The surface this antibody Fv covers on 1,4-dihydroxy-2-naphthoyl-CoA hydrolase centers on a glutamine-rich helix near the N-terminus and its flanking loops. It extends over part of a second helix, the loop and strand that follow it, and the C-terminal tail.

Target sequence: MQWKRQFTLEQLNAQSQGCMVEHLGIRYTRLTDDHLEAVMPVDSRTRQPLGLLHGGASVVLAESLGSVAGYLCTEGDQTVVGMEINANHLRAVSEGEVRGVCRALHVGRRNQVWQIDIFDSRNRLCCTSRLTTAVIAP

Starting design: VH: QVQLVQSGAEVKKPGASVKVSCKAFGYTFTNYIIHWVRQAPGQGLEWVGWINGLVDLTNYAQKFQGRVTMTRDTSISTAYMELSRLRSDDTAVYYCARKFFFPRYFSIWGQGTMVTVSS VL: DIQMTQSPSSVSASVGDRVTIACRASESVGTIVNWYQQRPGKAPQLLIYAANILRSGVPSRFSGSGSGTDFTLTINSLQPEDFATYYCQQLGVQTSTFGGGTKLEIK

In silico complex, binder last:
């Protein structure tokens, strides 16, 4: 897997302004040669009615990570769209912030599959997710 | 080929309306937002507004509020911009452009439609 | 509304020259600034997005810089095909604004 686009974290986060990603407090924090990381607060923006991190908010974090990573693997005027996402919610989180880590499982010409694992502040796995994206030609 | 093809030039009198069309080819129209930008002769680019290709959601520059209406027909992959109560200073080339969702830029432009408003 | 102030409004230059065009936003726009080239009688074409990323196929003599409010487009070693009008753009989720344009003319 190779990133084909050169974005800084500042540029990635600027593209998230004015939408759900910003509204939930999601911030991209690390881009390495082989993975992308972001954080999301556990607060009134992301909690479900019983006070725990909403499973849907974890899925928004996973979708956001996988879609950006997928785009970074395209060239020219190509982009990606999400086709399917699944998640297993393994541990409740009530406060602090969570960290998502996105790595490629498959980067093909037409389709990509991303693994997103989300950790609590004690670095315990709280959600594991796969996102399938389609590469859209210009 | 991916392209946007606009309707032909129009000549109108002050007080009339004009409706410009923008037909999309080679891509899924409903996946993108279409922006409209105009350019008066010898002048710069001026943003008019946008319409979402999937849902009937729009936003217009404040200058055009109350005079512009943007619509679309998804069955023929076509966006429309209608400008009413035309004035001579509405004389311009009107462009449609497809916005890329991430990152944000205008990836494809139509060829432009000259609208001339003369008394 | 965010205003984009572009300077100069025109530049006379020779082939081989280096030209710098400035664009200032009335408030911070982060890095969401794009640059377009427009040849006479043609629609604009994207050169640079996200302040400094070249669109695929754009020659490396073009470069962009800036963040926040102050942005520049630089053309190193002008070529005959570079004589055109250049526009900066801020492109938000809801609205957009173009600079007034810079006409680059042969000296």

All structures and binding effects here are model predictions, and experiments might show something different. Binder residues are marked HC (heavy chain) or LC (light chain), and unmarked residues belong to the target. Numbering runs sequentially along each chain and follows no antibody scheme. Each mutant is built on, and compared with, the best design so far, called the reference.

## Mutant 1: LC I32L

LC I32, in CDR-L1, rests against A14 and Q15 of the target's first helix. Against the target, the LC I32L mutant is predicted to perform better than the reference, and the change is kept. Leucine holds both contacts and also reaches Q17. Moving the branch point one carbon outward may suit the shape of the helix end.

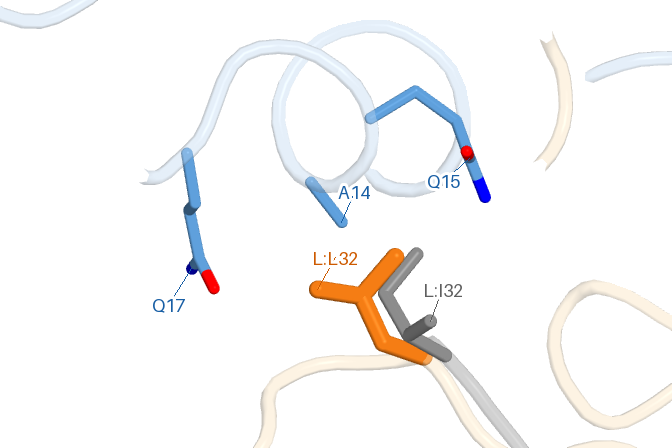
LC I32L, with the old side chain in gray, the new one in orange and target A14, Q15 and Q17 in blue. Each close-up shows one of several predicted models, with close polar atoms joined by dashes; the description keeps to bonds found in a majority of the models.

## Mutant 2: HC F101S

HC F101 lies in CDR-H3 and has no lasting contact with the target. HC F101S seems to enhance predicted affinity and joins the reference. The serine only grazes Q15, which hardly explains the gain. Shedding an unused aromatic ring may help the loop settle.

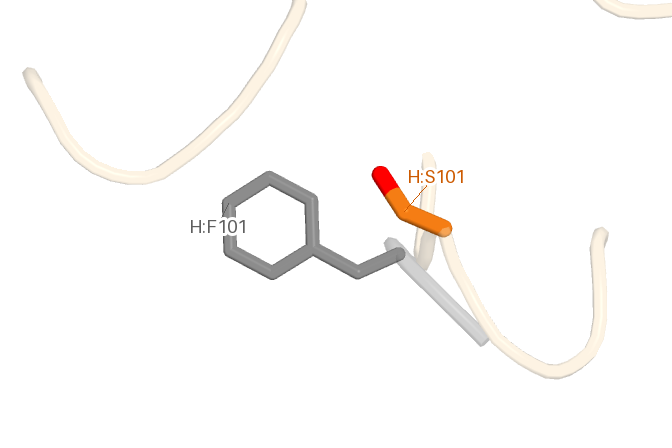
HC F101S, with no target residue near enough to be drawn.

## Mutant 3: HC G53P

HC G53, in CDR-H2, does not engage the target. With HC G53P installed, the Fv is expected to be a roughly equivalent binder, so the reference keeps glycine. Proline makes no steady contact either, and this part of the loop apparently tolerates a stiffer backbone.

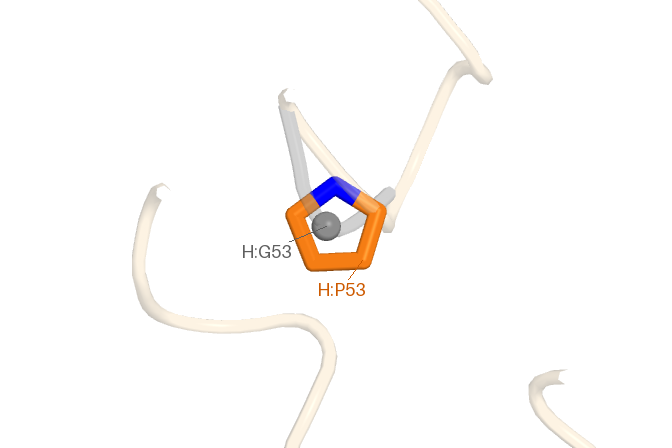
HC G53P, with no target residue in close range.

## Mutant 4: LC A50L

LC A50, in CDR-L2, hydrogen bonds to Q11 through its backbone. It seems that LC A50L, placed in the reference, is strongly unfavorable to modelled binding, and it is dropped.

Leucine keeps the bond and presses against F7, Q11 and Q15. However, HC P103 loses its contact with Q15, and HC Y105 loses its hydrogen bond to D77. The larger side chain probably crowds CDR-H3, costing more than its own contacts add.

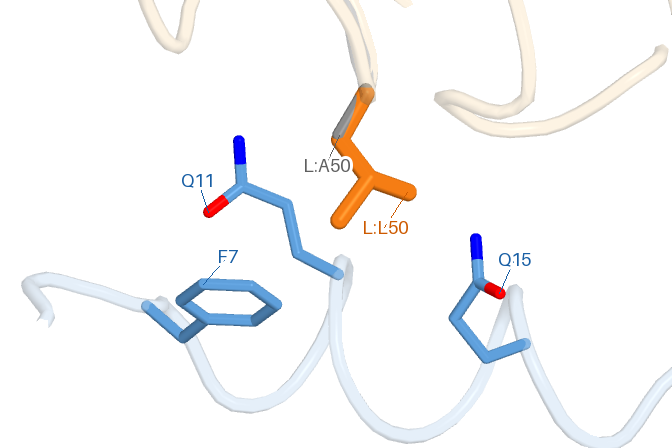
LC A50L beside target F7, Q11 and Q15.

## Mutant 5: HC R98Y/F100L

In CDR-H3, HC R98 hydrogen bonds to the backbone of the terminal P138, while HC F100 lies against Y71, D77 and T79. Per the model, HC R98Y/F100L probably lowers affinity sharply, and neither change is kept.

Tyrosine touches P138 without the bond, and leucine only brushes T79. HC F102 gains a backbone hydrogen bond to T79, LC Y49 bonds to Y71 and LC S56 meets G76. Meanwhile HC P103 leaves Q15 and HC Y105 gives up its bond to D77. Those same losses in mutant 4 suggest a poorly seated CDR-H3, though neither change can be singled out.

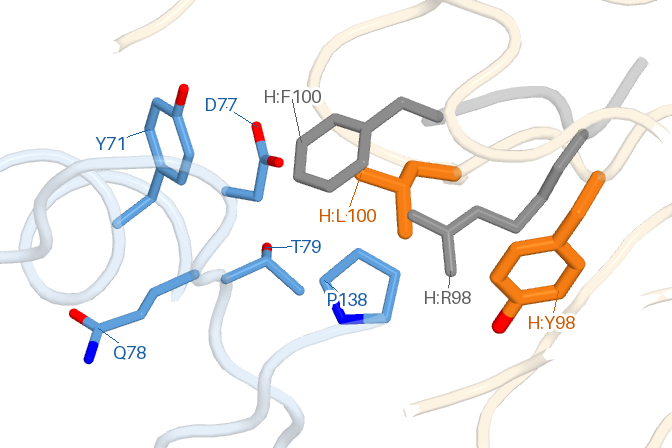
HC R98Y/F100L with target Y71, D77, Q78, T79 and P138.

## Mutant 6: HC R104P

HC R104, in CDR-H3, lies against Q15, bonds to it through its own backbone, and also hydrogen bonds to the backbones of Q15 and Q17. The HC R104P mutant is predicted to perform far worse than the reference and is set aside. The model finds no reliable placement for it. Proline has neither a backbone NH nor a side-chain donor, so it probably cannot sustain this network.

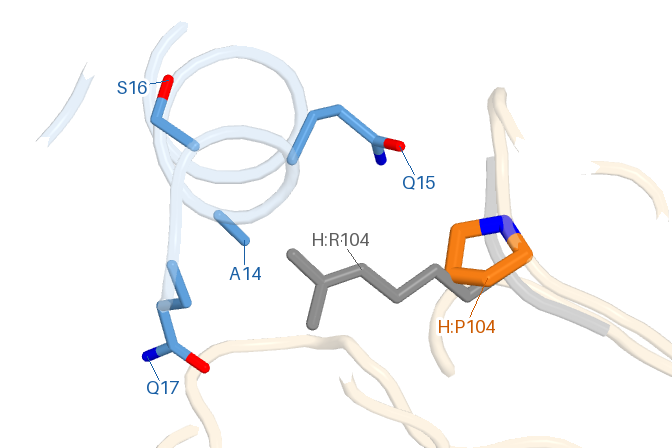
HC R104P with target A14, Q15, S16 and Q17.

## Mutant 7: HC F102S/LC T31N

HC F102, in CDR-H3, bridges the target's two helices by touching Q15, V68 and Y71. LC T31, in CDR-L1, sits against E10 and Q11. HC F102S/LC T31N seems to diminish computed affinity greatly, and the reference stands. The bound arrangement is too uncertain to assign contacts. Losing the aromatic ring is a plausible cause, but neither change is tested alone.

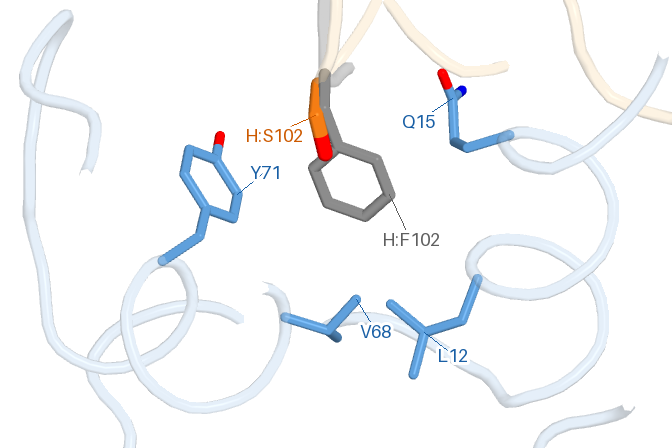
HC F102S laid onto the earlier design's pose, with target L12, Q15, V68 and Y71.

## Mutant 8: HC F100M/R104K

HC F100 contacts Y71, D77 and T79, and HC R104 bonds to Q15 and Q17. With HC F100M/R104K installed, the Fv is expected to be a superior binder, and both changes are carried forward.

Methionine only skims D77. Lysine retains the hydrogen bonds with Q15 but not the one to Q17, and LC L32 also loses touch with Q17. HC F102 now reaches L12. A better seat for that ring may outweigh the lost contacts, but the credit cannot be divided between the changes.

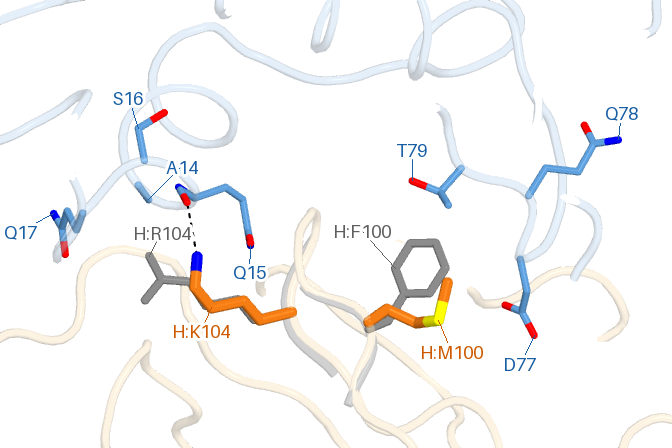
HC F100M/R104K with target A14 through Q17 and D77 through T79.

## Mutant 9: HC K104R/Y105R

HC K104 bonds to Q15, and its CDR-H3 neighbor HC Y105 hydrogen bonds to D77. It seems that HC K104R/Y105R is unfavorable to predicted binding, so the reference is unchanged.

HC R104 recovers its bond to Q17, and HC R105 forms a salt bridge with D77. HC M100 settles against D77, and LC L32 regains Q17. These added contacts do not explain the decline. Since LC R55 already pairs with D77, another positive charge there may be costly, although the return to arginine at HC 104 could also contribute.

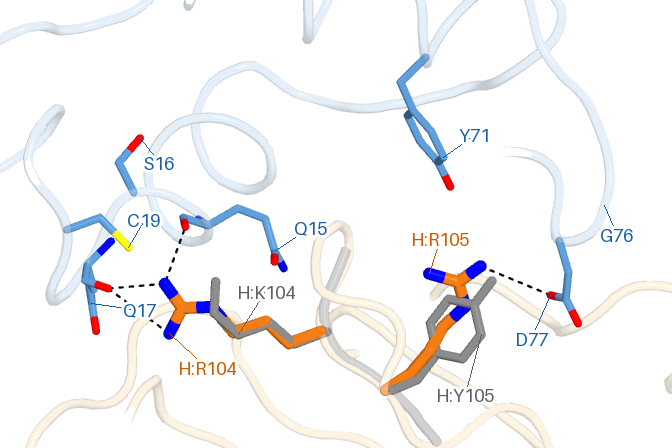
HC K104R/Y105R with nearby target residues including Q15, Q17, Y71 and D77.

## Mutant 10: HC R98I/LC V93T

HC R98 bonds to the P138 backbone, and LC V93, in CDR-L3, rests on G18. Per the model, HC R98I/LC V93T probably lowers affinity, and the pair is not kept.

Isoleucine has no lasting target contact, and HC F102 loses L12. Threonine stays on G18 and adds a hydrogen bond to the backbone of Q17, a residue LC L32 also touches again. The heavy-chain losses may outweigh the light-chain gains, but the effect of threonine alone is unknown.

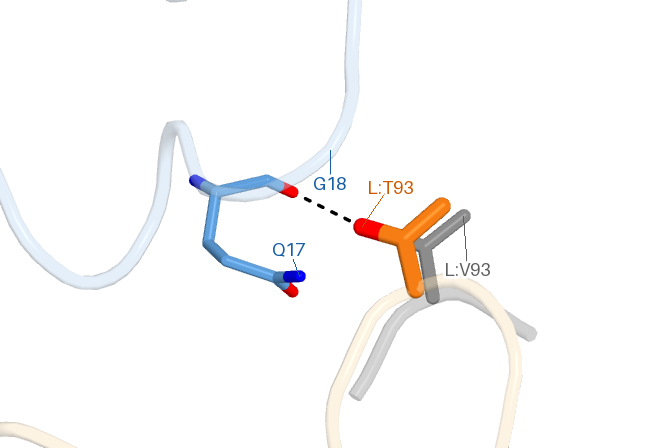
LC V93T beside target Q17 and G18.

## Mutant 11: LC I53L

LC I53, in CDR-L2, leans on F7 and Q11. Against the target, the LC I53L mutant is computed to perform about on par with the reference, which keeps isoleucine. Leucine touches the same residues, while LC Y49 picks up packing with F7 and LC A50 with Q11. Either isomer appears to cover this patch adequately.

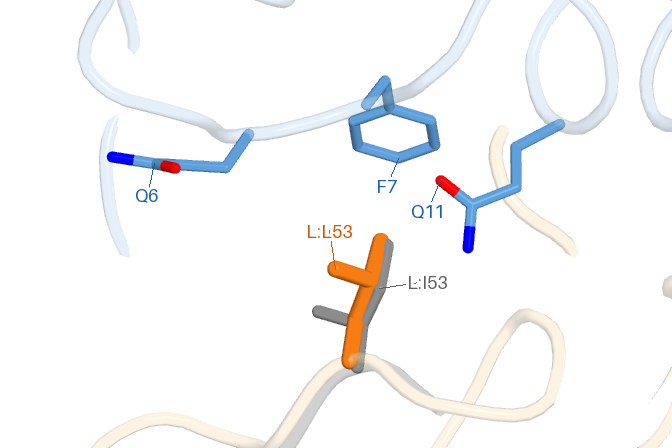
LC I53L beside target Q6, F7 and Q11.

## Mutant 12: HC K104P

HC K104 holds Q15 through hydrogen bonds involving the backbones of both residues. HC K104P seems to diminish predicted affinity, and lysine stays.

Proline makes no steady target contact. HC F102 loses L12 and LC L32 loses Q15, although HC M100 closes on D77. As in mutant 6, the likely problem is that proline cannot maintain the bonds to Q15, though here the complex can still be modelled and the drop is less severe.

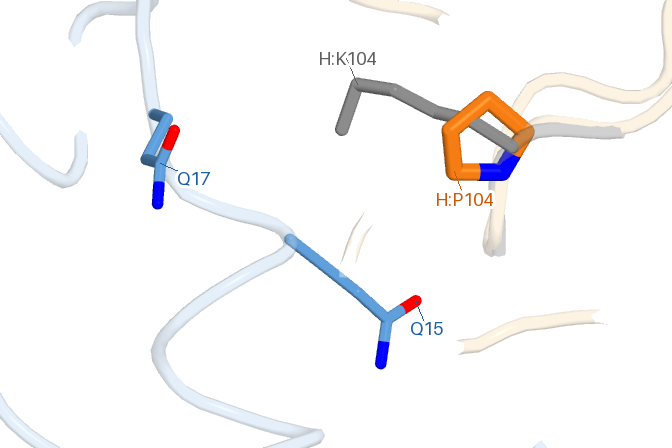
HC K104P with target Q15 and Q17.

## Mutant 13: HC R98V

HC R98 reaches from the base of CDR-H3 to the P138 backbone. With HC R98V installed, the Fv is expected to be a far inferior binder, and the change is rejected. No dependable bound structure emerges.

This single change points to a real role for the arginine in the model, perhaps in holding the target's tail or supporting the loop. The chemically similar isoleucine accompanies a milder drop in mutant 10, alongside LC V93T, so the missing bond may not be the whole explanation.

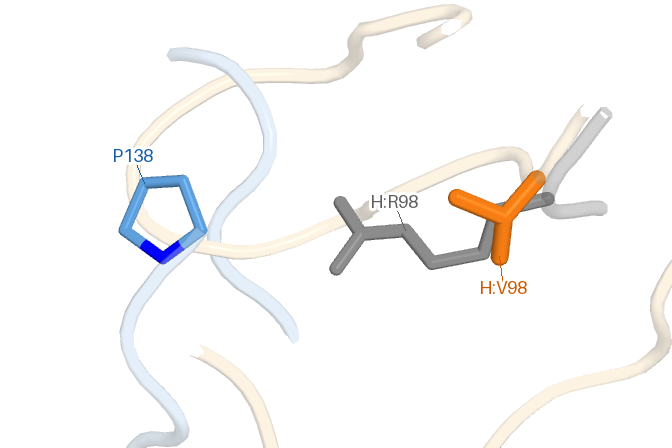
HC R98V laid onto the earlier design's pose, with target P138.

## Mutant 14: HC P103N

HC P103, in CDR-H3, nestles among F7, Q15 and Y71. It seems that HC P103N, placed in the reference, is highly unfavorable to modelled binding, so proline remains. The mutant cannot be positioned on the target with confidence. Proline probably both shapes the loop and offers a nonpolar face to the aromatic rings, roles that suit a flexible, polar asparagine poorly.

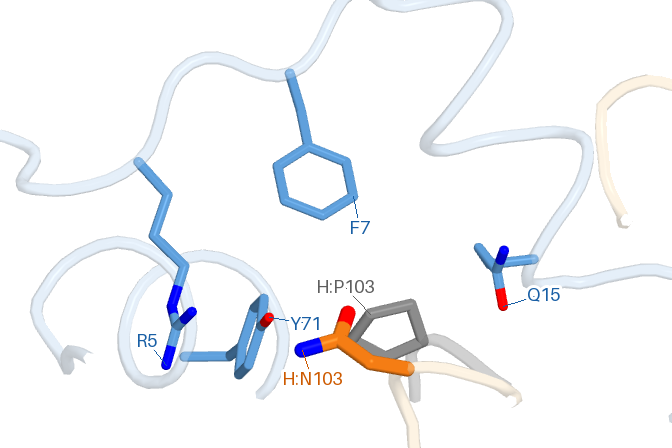
HC P103N laid onto the earlier design's pose, with target R5, F7, Q15 and Y71.

## Mutant 15: LC S56I

LC S56, in CDR-L2, makes only glancing contact with G76. Per the model, LC S56I probably leaves affinity about the same, and serine is retained. Isoleucine sits more fully against G76, but a loop glycine at the rim likely offers too little surface to reward a larger hydrophobic group.

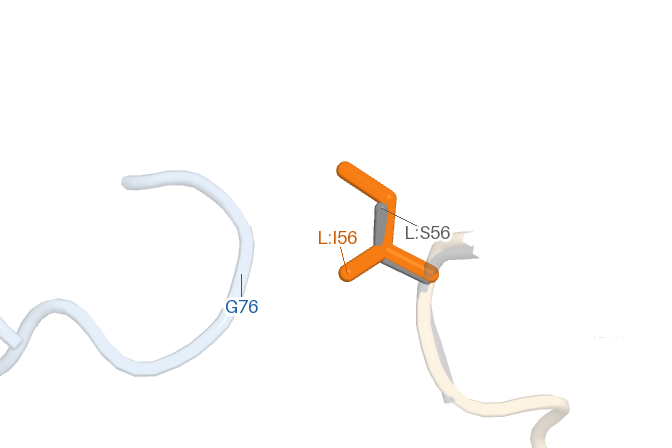
LC S56I beside target G76.

## Mutant 16: LC L32R

LC L32 covers A14 and Q15 in the current reference. Against the target, the LC L32R mutant is predicted to perform far worse, and leucine stays. Arginine finds no steady partner, the Fv shifts on the target, and HC R98 loses its bond to P138. A long, charged side chain probably cannot fit the snug space over A14, and the disturbance appears to spread across the interface.

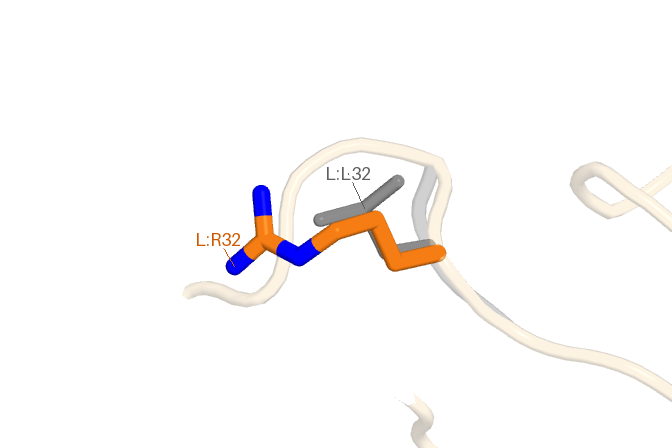
LC L32R with the old binder laid onto the new pose and no target residue near enough to be drawn.

## Mutant 17: HC R98N/P103L

HC R98 bonds to the P138 backbone, and HC P103 contacts F7, Q15 and Y71. HC R98N/P103L seems to diminish predicted affinity severely, and neither change is adopted. The model yields no trustworthy complex. Asparagine may be too short to reach P138, and leucine lacks the backbone constraint of proline. Mutants 13 and 14 suggest that both positions are sensitive, so either change or both could be responsible.

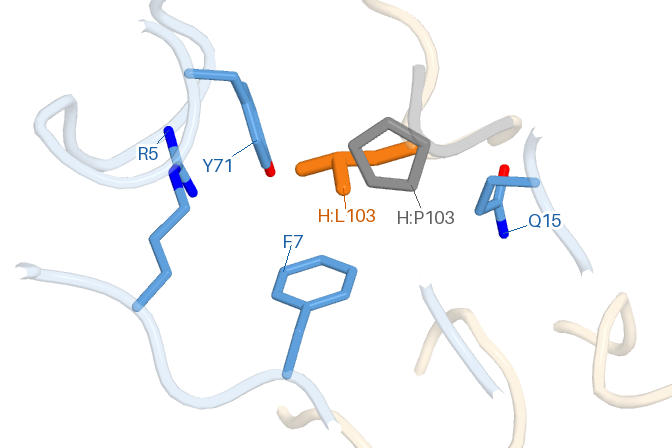
HC P103L laid onto the earlier design's pose, with target R5, F7, Q15 and Y71.

## The best design

Mutant 8 is the best design overall, carrying LC I32L and HC F100M/F101S/R104K. It is predicted to bind far better than the starting design, and its interface is modelled with confidence.

Final design: VH: QVQLVQSGAEVKKPGASVKVSCKAFGYTFTNYIIHWVRQAPGQGLEWVGWINGLVDLTNYAQKFQGRVTMTRDTSISTAYMELSRLRSDDTAVYYCARKMSFPKYFSIWGQGTMVTVSS VL: DIQMTQSPSSVSASVGDRVTIACRASESVGTLVNWYQQRPGKAPQLLIYAANILRSGVPSRFSGSGSGTDFTLTINSLQPEDFATYYCQQLGVQTSTFGGGTKLEIK

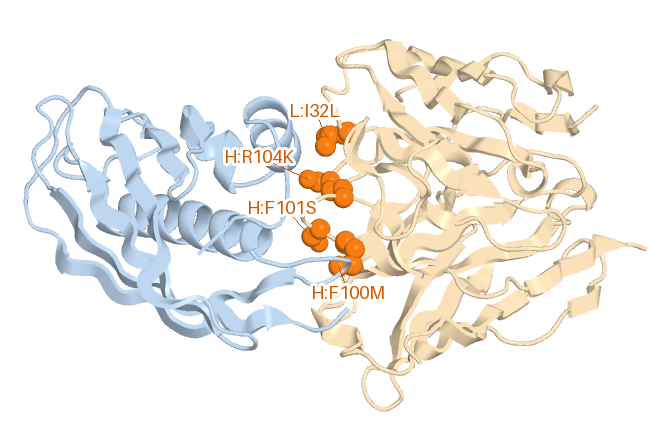
The whole final complex, with the target in pale blue, the binder in pale orange and the side chains that differ from the start as orange spheres.

## What the target wants

The predictions favor a binder that surrounds Q15 and covers the nonpolar patch beside it. In CDR-H3, the aromatic HC F102 spans L12, Q15, V68 and Y71, while the compact, rigid HC P103 meets F7, Q15 and Y71. HC 104 should be able to hydrogen bond with Q15. Lysine and arginine both do, and the best design pairs lysine with HC M100. Serine is preferred to phenylalanine at HC 101, and arginine is favored at HC 98, where it reaches the P138 backbone. HC Y105 and LC R55 supply polar partners for D77.

On the light chain, the predictions favor leucine at LC 32 over A14 and Q15, and a small residue at LC 50 beside Q11. LC T31, LC N52 and LC S67 line the E10 and Q11 end of the helix, and LC V93 covers G18. LC 53 accepts isoleucine or leucine against F7, and the changes tried at LC 56 and HC 53 make little difference.

The predictions disfavor arginine at LC 32, bulk at LC 50, proline at HC 104, and replacing HC R98 or HC P103. Paired changes also caution, less directly, against removing the HC F102 ring or adding positive charge near D77. Extra contacts alone are a poor guide on this surface, since several mutants gain them and still fall in predicted affinity, often while loosening the hold of CDR-H3.